The target is a stress-response A/B barrel domain-containing protein from Actinomycetes, possibly a single domain of it: MLRHVVLMNWNHELSVEEAAEVKRVLDDLGAQSPDVVAFSHGPDVGVRANGSDYALVADFDNADGWKAYSKHPAHDVVRGVMGKIVSDQAIVQFQIADSIAGSQ

The starting binder is a nanobody (VHH), numbered sequentially rather than by an antibody scheme: DVQLVESGGGLVQPGGSLRLSCVASGFTLSDSVNGWVRQAPGKGLEWVSYITYNGYTYYADSVEGRFAISRDNAKNTLYLQMNRLKPEDTAVYYCAKEYDDDPDFLVPDNMIAGQGTQVTVSS

Backbone model:
């Protein structure tokens, strides 16, 4: 499987309303994207100094799944929101072992 | 080679209009997120407008309602129609695409751009 990681920094301290909108549009992206196997995101918890402000992690079966996710209309909504508040980002994609869904 | 060639800049009076053009080669515009960035004197780069694979358009708050981005896929050409220009719109305008063809979020400092075209709004 392909793990896609995005680290983001904000261009200002987000208001409560801005942070809620970030969460909402990212939650919607993960829910509406059929190619996403696993999806999580959140702000840095502040345990370590000099961390990025926010992270997103998305898993796909392969690069084609990521491409479909990237072109999904819900992602355009995210671009509109994030384009106003993100100062920089770093992206890495790496291969992980396939997960066994429902494994116990 | 990826190339982006801008044209259509110039000197215009406040309230005037300009249409910028950008001819792309080495890639297909409809296969990437691309648009226009600007750099005002003494300022950093700012995304002005972009268009996505699905035709979604983004505009900076300062230009929304005045600028219109469009794409002619047959000519592999991107346009920016700029209306009701203000002195604050004075900048070098660059046609740009994200360095990666499928970016998650658009940030100005991770892009491929042309040489730029000067727009000056002055009476």
């Amino acid at each position: 499987m392909l793990r896609h990681v995005v680290l983001m920094n904000w261009n200002h301290e987000l208001s409560v309303e801005e942070a809620a909108e970030v969460k909402r549009v990212l939650d919607d992206l993960g829910a509406q994207s059929p190619d996403v196997v696993a999806f999580s995101h959140g702000p840095d918890v502040g345990v370590r100094a000099n961390g990025s402000d926010y992270a997103l992690v998305a898993d796909f079966d392969n690069a084609d799944g990521w491409k479909a996710y990237s072109k999904h209309p819900a992602h355009d909504v995210v671009r509109g929101v994030m384009g106003k508040i993100v100062s920089d980002q770093a992206i890495v994609q790496f291969q992980i072992a396939d997960s066994i869904a429902g494994s116990q | 080679d990826v190339q982006l060639v801008e044209s259509g800049g110039g000197l215009v009076q406040p309230g005037g209009s300009l249409r910028l053009s950008c001819v792309a080669s080495g890639f297909t515009l409809s296969d990437s997120v691309n648009g226009w960035v600007r750099q005002a004197p003494g300022k950093g780069l700012e995304w002005v407008s972009y268009i996505t694979y699905n035709g979604y358009t983004y505009y900076a708050d300062s230009v929304e309602g005045r600028f219109a981005i469009s794409r002619d896929n047959a000519k592999n050409t991107l346009y920016l129609q700029m209306n009701r220009l203000k002195p604050e719109d004075t900048a070098v305008y660059y046609c740009a695409k994200e360095y990666d063809d499928d970016p998650d979020f658009l940030v100005p400092d991770n892009m491929i751009a042309g040489q730029g075209t000067q727009v000056t709004v002055s009476s």

The site combines a largely helical stretch of the target, from W66 to K84, with strand residues including H4, V6, M8, Q89 and I91. Around CDR2, binder T52, N54 and Y56 gather at target D76, Y53 rests on target K71, and Y50 hydrogen-bonds to the backbone of target R79. Binder Y58 and D61 meet target K84, the latter in a salt bridge. In CDR3, binder D102 touches target W66, D104 reaches target H4 and H75, and F105 sits among target V6, M8, V78, M82 and Q89.

All structures and binding outcomes here come from computation, not from measurement. Each variant is made from the baseline, the best design so far, and compared with it. Mutations always refer to the binder.

L106I changes a leucine that only grazes target G83. The variant ranks about level with the baseline and is not kept. The isoleucine lies against target R79, and binder D102 gains a salt bridge with target K67, but these added contacts bring no clear advantage.

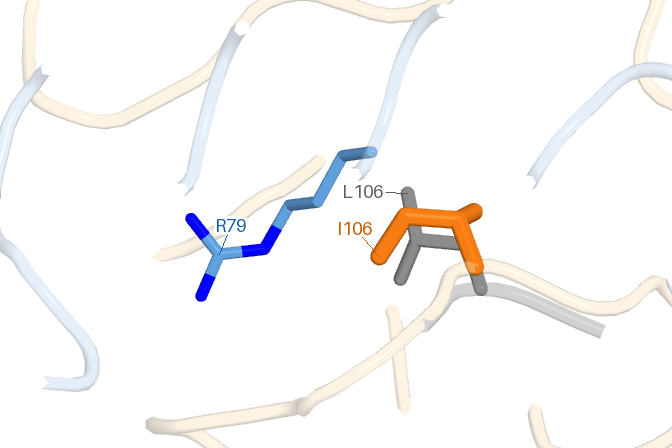
L106I beside target R79, with the old side chain in gray, the new one in orange and target residues in blue. Only one of the repeated predictions is pictured each time, with dashes for its possible hydrogen bonds; the discussion ignores those that don't recur across predictions.

Y53N+Y56K replaces the tyrosines that rest on target K71 and D76, respectively. The result is a poorer predicted binder. It has no reliable pose, so its contacts are unknown. Lost aromatic packing may outweigh any attraction between the new lysine and target D76, though neither mutation can be blamed alone.

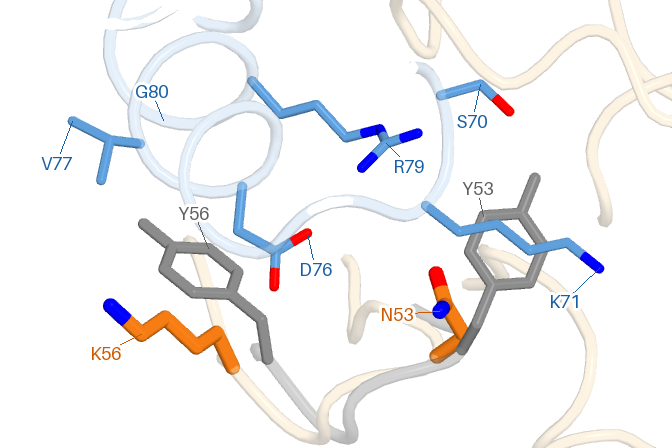
Y53N+Y56K with target S70, K71, D76, V77, R79 and G80.

Y58L puts a smaller, aliphatic side chain in place of a ring that leans on target K84. The predicted effect is neutral, and the baseline stands. Leucine settles against target R79 and G80 instead, so one patch of packing may simply substitute for another.

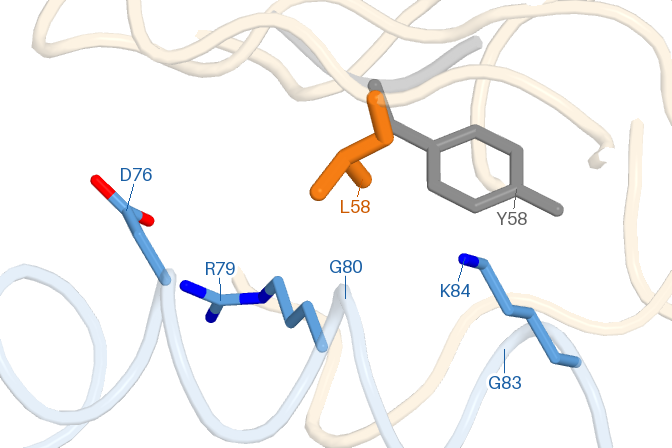
Y58L among target D76, R79, G80, G83 and K84.

Y56R+F105Y alters both the tyrosine on target D76 and the phenylalanine lodged among target V6, M8, V78 and M82. This pair ranks worse, and its placement on the target is uncertain. A hydroxyl could be costly to bury in that nonpolar pocket, and arginine may pack less well than the ring it replaces, but the effects cannot be separated.

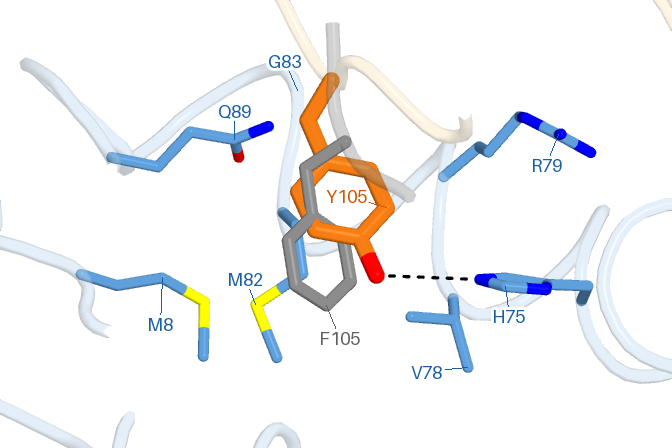
F105Y with surrounding target residues, including M8, V78, M82 and Q89.

N54K exchanges an asparagine that hydrogen-bonds to target D76 and to the backbone of target K71. The predicted effect is negative, and no dependable complex emerges. Although its charge complements the aspartate, a long lysine probably cannot bridge these groups the way a short amide does.

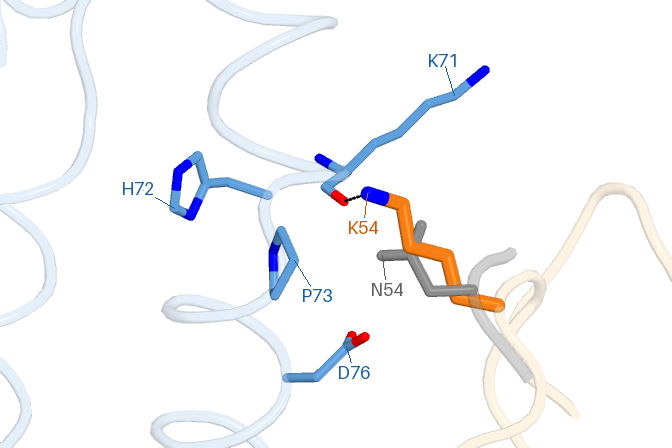
N54K next to target K71, H72, P73 and D76.

V33D introduces an acid where valine makes only glancing contact with target R79. The variant ranks worse. With no trustworthy pose, there is no evidence of a salt bridge to the arginine. One possibility is that the position is too sheltered from water to accommodate a carboxylate.

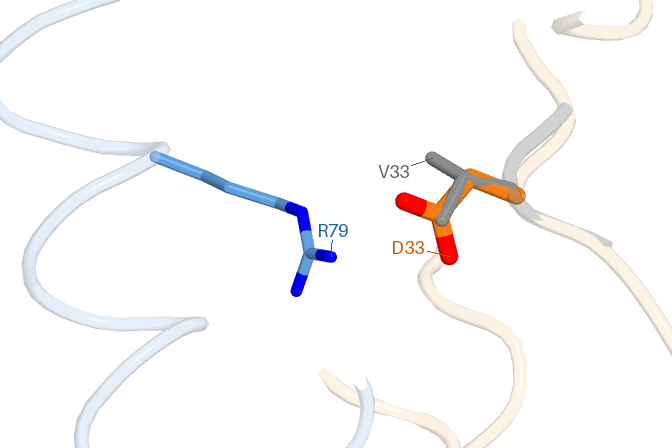
V33D near target R79, with the variant laid onto the earlier design's pose.

D104Y replaces an aspartate that hydrogen-bonds to target H4, touches target V6 and H75, and bonds to that H75 through its own backbone. The ranking is essentially unchanged, so aspartate stays. Tyrosine gives up the hydrogen bonds and lies against target V6, Q89 and I91, which suggests that packing on the strands roughly repays the lost polar contacts.

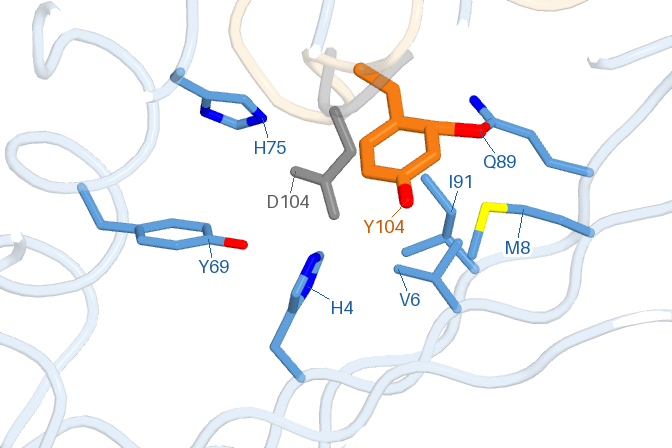
D104Y with target H4, V6, M8, Y69, H75, Q89 and I91.

V33I+D104E adds a carbon both to the valine at the edge of target R79 and to the aspartate at target H4 and H75. This is a better predicted binder, and it becomes the baseline. I33 now rests against target R79. E104 keeps the aspartate's contacts, adds packing and a hydrogen bond with target Y69, and bonds through its backbone to target R79. Extra reach with unchanged chemistry is a plausible reason, though each mutation's share is unknown.

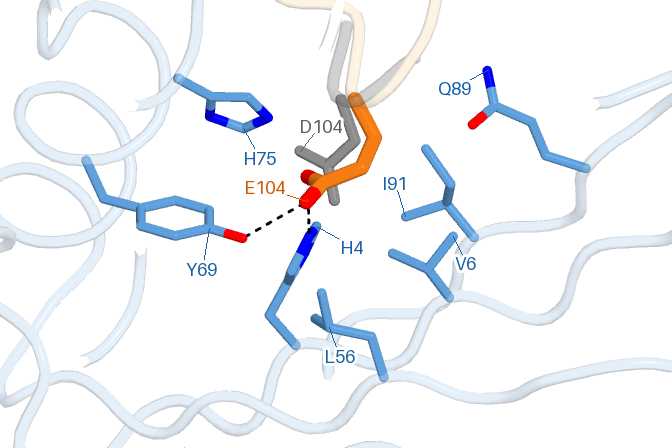
D104E with nearby target residues, including H4, V6, Y69 and H75.

P103I+L106D changes a proline whose backbone hydrogen-bonds to target R79, along with the leucine that skims target G83. Together they rank worse. Both new residues retain those contacts, but binder E104 loses its backbone bond to target R79 and binder Y58 leaves target K84, while binder N54 picks up target P73. Removing the proline's rigidity or adding a charge may disturb the loop.

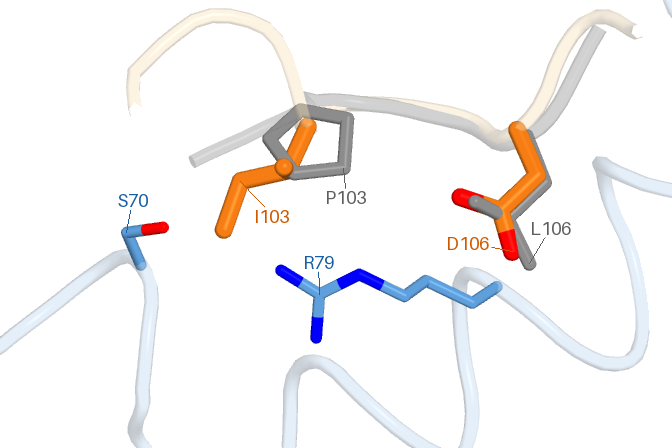
P103I+L106D beside target S70 and R79.

N54R places arginine at the asparagine linking target D76 with the target K71 backbone. The variant is a poorer predicted binder and cannot be placed with confidence. As with lysine, the side chain is probably too long for this hydrogen-bonding arrangement, and its charge may sit badly near target K71.

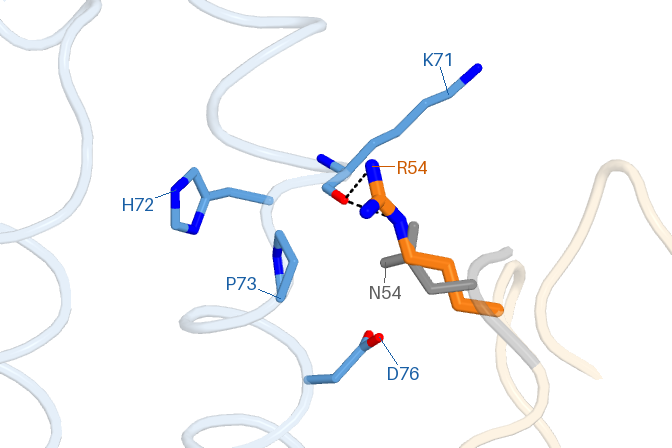
N54R next to target K71, H72, P73 and D76.

I33Q+F105E puts polar side chains in place of the isoleucine on target R79 and the phenylalanine in the pocket of target V6, M8, V78 and M82. The predicted effect is strongly negative. No reliable pose is available to inspect. Trading a buried ring for a carboxylate is a likely cost, although the glutamine may contribute too.

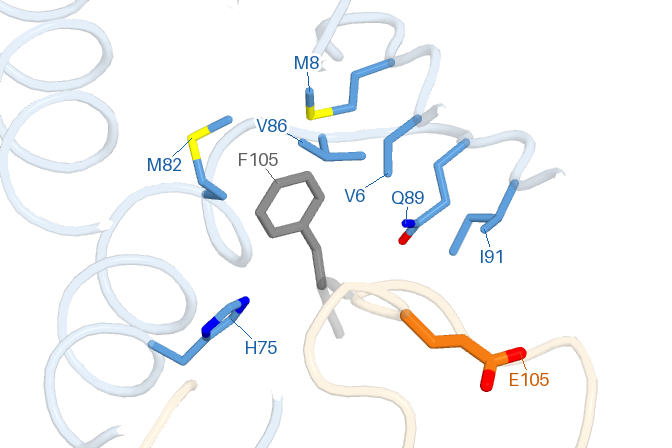
F105E with target V6, M8, H75, M82, V86, Q89 and I91.

T52N+Y58Q changes the threonine hydrogen-bonded to target D76 and the tyrosine that, in this baseline, covers target G80 and K84. The variant ranks worse. N52 preserves the threonine's contacts, whereas Q58 trades the ring's packing for a hydrogen bond to the target G80 backbone. Since leucine is tolerated at 58, that position may need nonpolar surface, but a cost from T52N cannot be excluded.

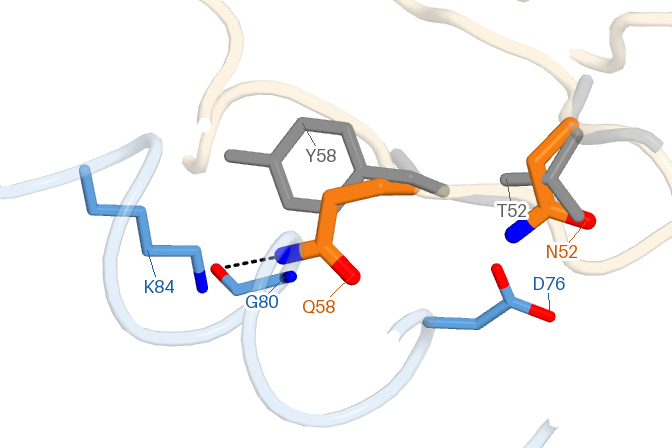
T52N+Y58Q with target D76, G80 and K84.

Y53R swaps the ring lying on target K71 for a positively charged side chain. Predicted binding is about the same, and tyrosine is retained. The arginine comes close to the like charge of target R79, and binder Y50 and E104 lose hydrogen bonds with that residue. Gains elsewhere may compensate, including binder Y56 against target V77 and a bond from binder D102 to target S70.

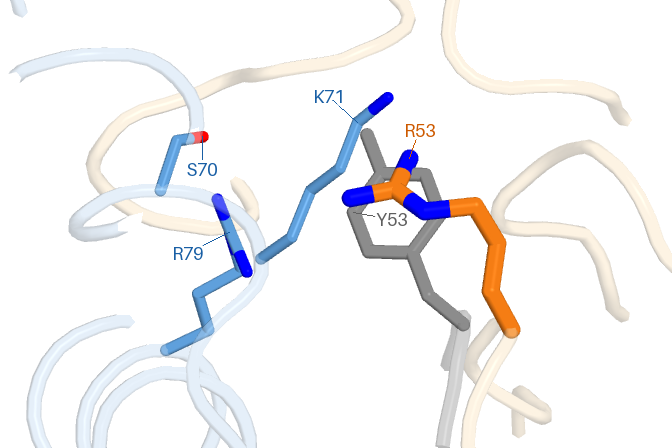
Y53R near target S70, K71 and R79.

Y50F removes the hydroxyl from a tyrosine that now hydrogen-bonds to the backbone of target R79 and G80. The predicted effect is positive, and the mutation joins the baseline. The phenylalanine ring lies against target R79. The hydroxyl's bonds may not have repaid the cost of taking it out of water, making plain packing the better fit.

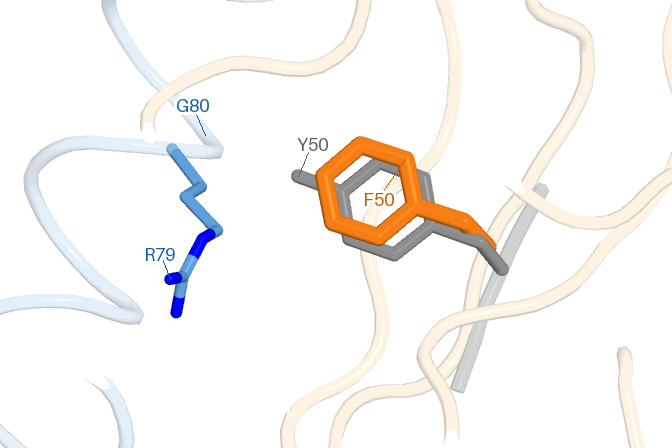
Y50F beside target R79 and G80.

N54Y brings an aromatic ring to the position where asparagine bonds to target D76 and the target K71 backbone. It ranks far worse. Tyrosine still bonds to that backbone and spreads over target K71, H72 and P73, but its bond to target D76 now comes from its own backbone, and binder Y58 slips off target K84. The contacts alone do not explain so large a drop. Taken with the lysine and arginine variants, it suggests that position 54 needs a compact side chain.

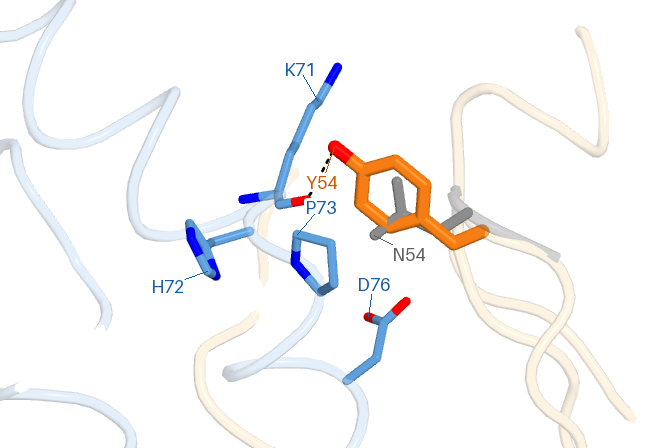
N54Y next to target K71, H72, P73 and D76.

D102Y replaces an aspartate whose contact is with target W66. The variant ranks better and is carried forward as the baseline. Tyrosine stays on target W66 and extends along target K67, S70 and K71, while the backbone of binder P103 gains a hydrogen bond to target S70. A broad ring probably covers the tryptophan and the lysines' aliphatic stems better than a small acid can.

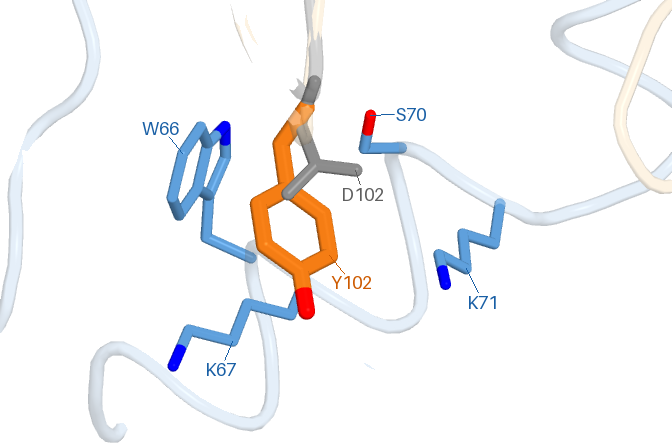
D102Y with target W66, K67, S70 and K71.

E104D+V107S shortens the glutamate that engages target H4, V6, Y69, H75 and R79, and replaces the valine resting on target V86. The outcome is a poorer predicted binder. D104 keeps bonds to target H4 and H75 and touches target I91, but no longer reaches target Y69 or R79, and S107 finds no lasting contact. Binder P103 also loses target S70, and binder F105 loses target V6. Shorter reach, lost nonpolar packing or both could be responsible.

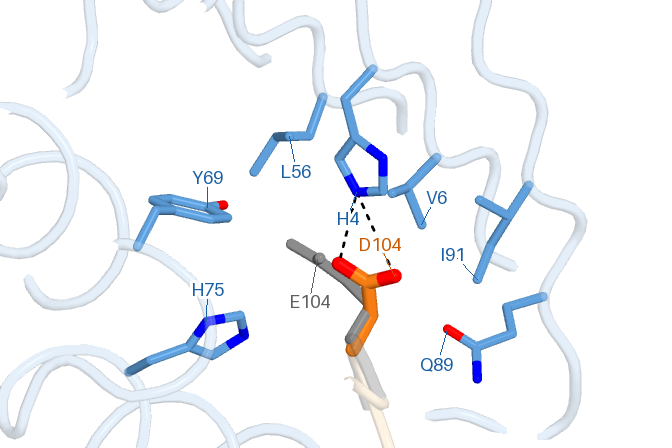
E104D with target H4, V6, L56, Y69, H75, Q89 and I91.

Y56L+E104D replaces the tyrosine spanning target D76, V77 and G80, and again shortens the glutamate bonded to target H4 and Y69. This combination ranks far worse. The leucine scarcely reaches target D76, the aspartate again lacks the links to target Y69 and R79, and binder Y58 and P103 lose target K84 and S70, respectively. The steeper fall than in the previous variant hints that the ring at 56 matters, though Y56L is not tested alone.

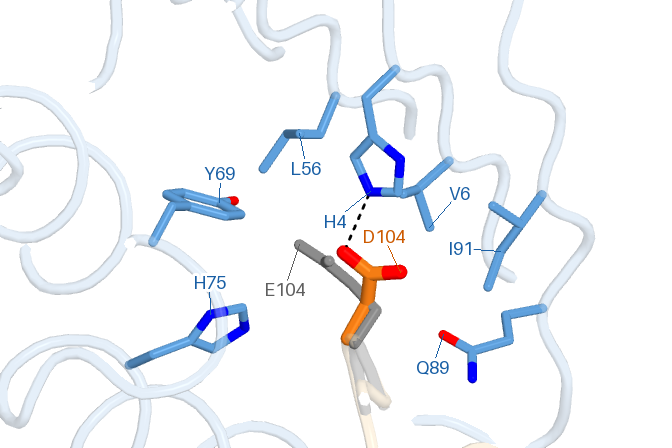
E104D in the Y56L+E104D variant, with target residues including H4, V6, Y69 and H75.

The best design overall is V33I+Y50F+D102Y+D104E, a far better predicted binder than the start, with an interface modelled at moderate confidence. Its sequence is: DVQLVESGGGLVQPGGSLRLSCVASGFTLSDSINGWVRQAPGKGLEWVSFITYNGYTYYADSVEGRFAISRDNAKNTLYLQMNRLKPEDTAVYYCAKEYDDYPEFLVPDNMIAGQGTQVTVSS

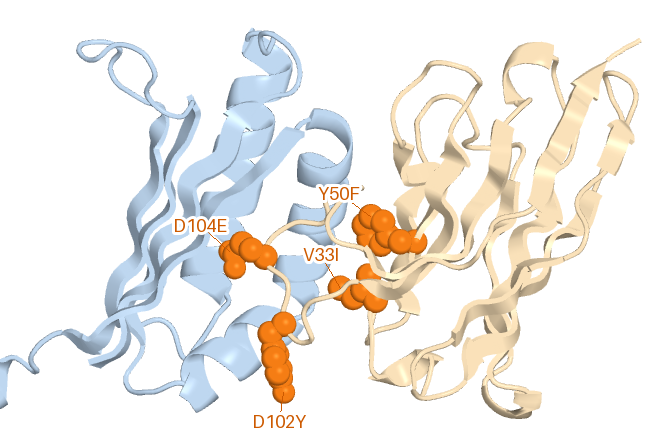
The final complex, with the target in pale blue, the binder in pale orange and the side chains that differ from the start as orange spheres.

Against this target, the predictions favor a CDR3 that combines aromatic packing with a polar side chain of sufficient reach. Binder F105 fills the nonpolar pocket of target V6, M8, V78 and M82, and binder Y102 covers the helix from target W66 to K71. Glutamate at binder 104 spans target H4 and Y69, though its benefit is only seen alongside another mutation. Binder P103 and V107 support this arrangement with backbone hydrogen bonds and packing, respectively.

Around target R79, the predictions favor nonpolar binder residues, isoleucine at 33 and phenylalanine at 50. At target D76, they favor small hydrogen-bonding side chains, binder T52 and especially N54, with the ring of Y56 alongside. Binder positions 53, 58 and 106 allow some latitude, accepting arginine, leucine and isoleucine, respectively, with little predicted change.

The clearest things to avoid are long or bulky side chains at binder 54 and an acid at 33. Paired mutations also argue, less directly, against making 105 more polar or removing the ring at 56. Placing an opposite charge near target D76 or R79, as tried at binder 33, 54 and 56, does not improve predicted binding; side-chain size and close packing appear to be the better guides.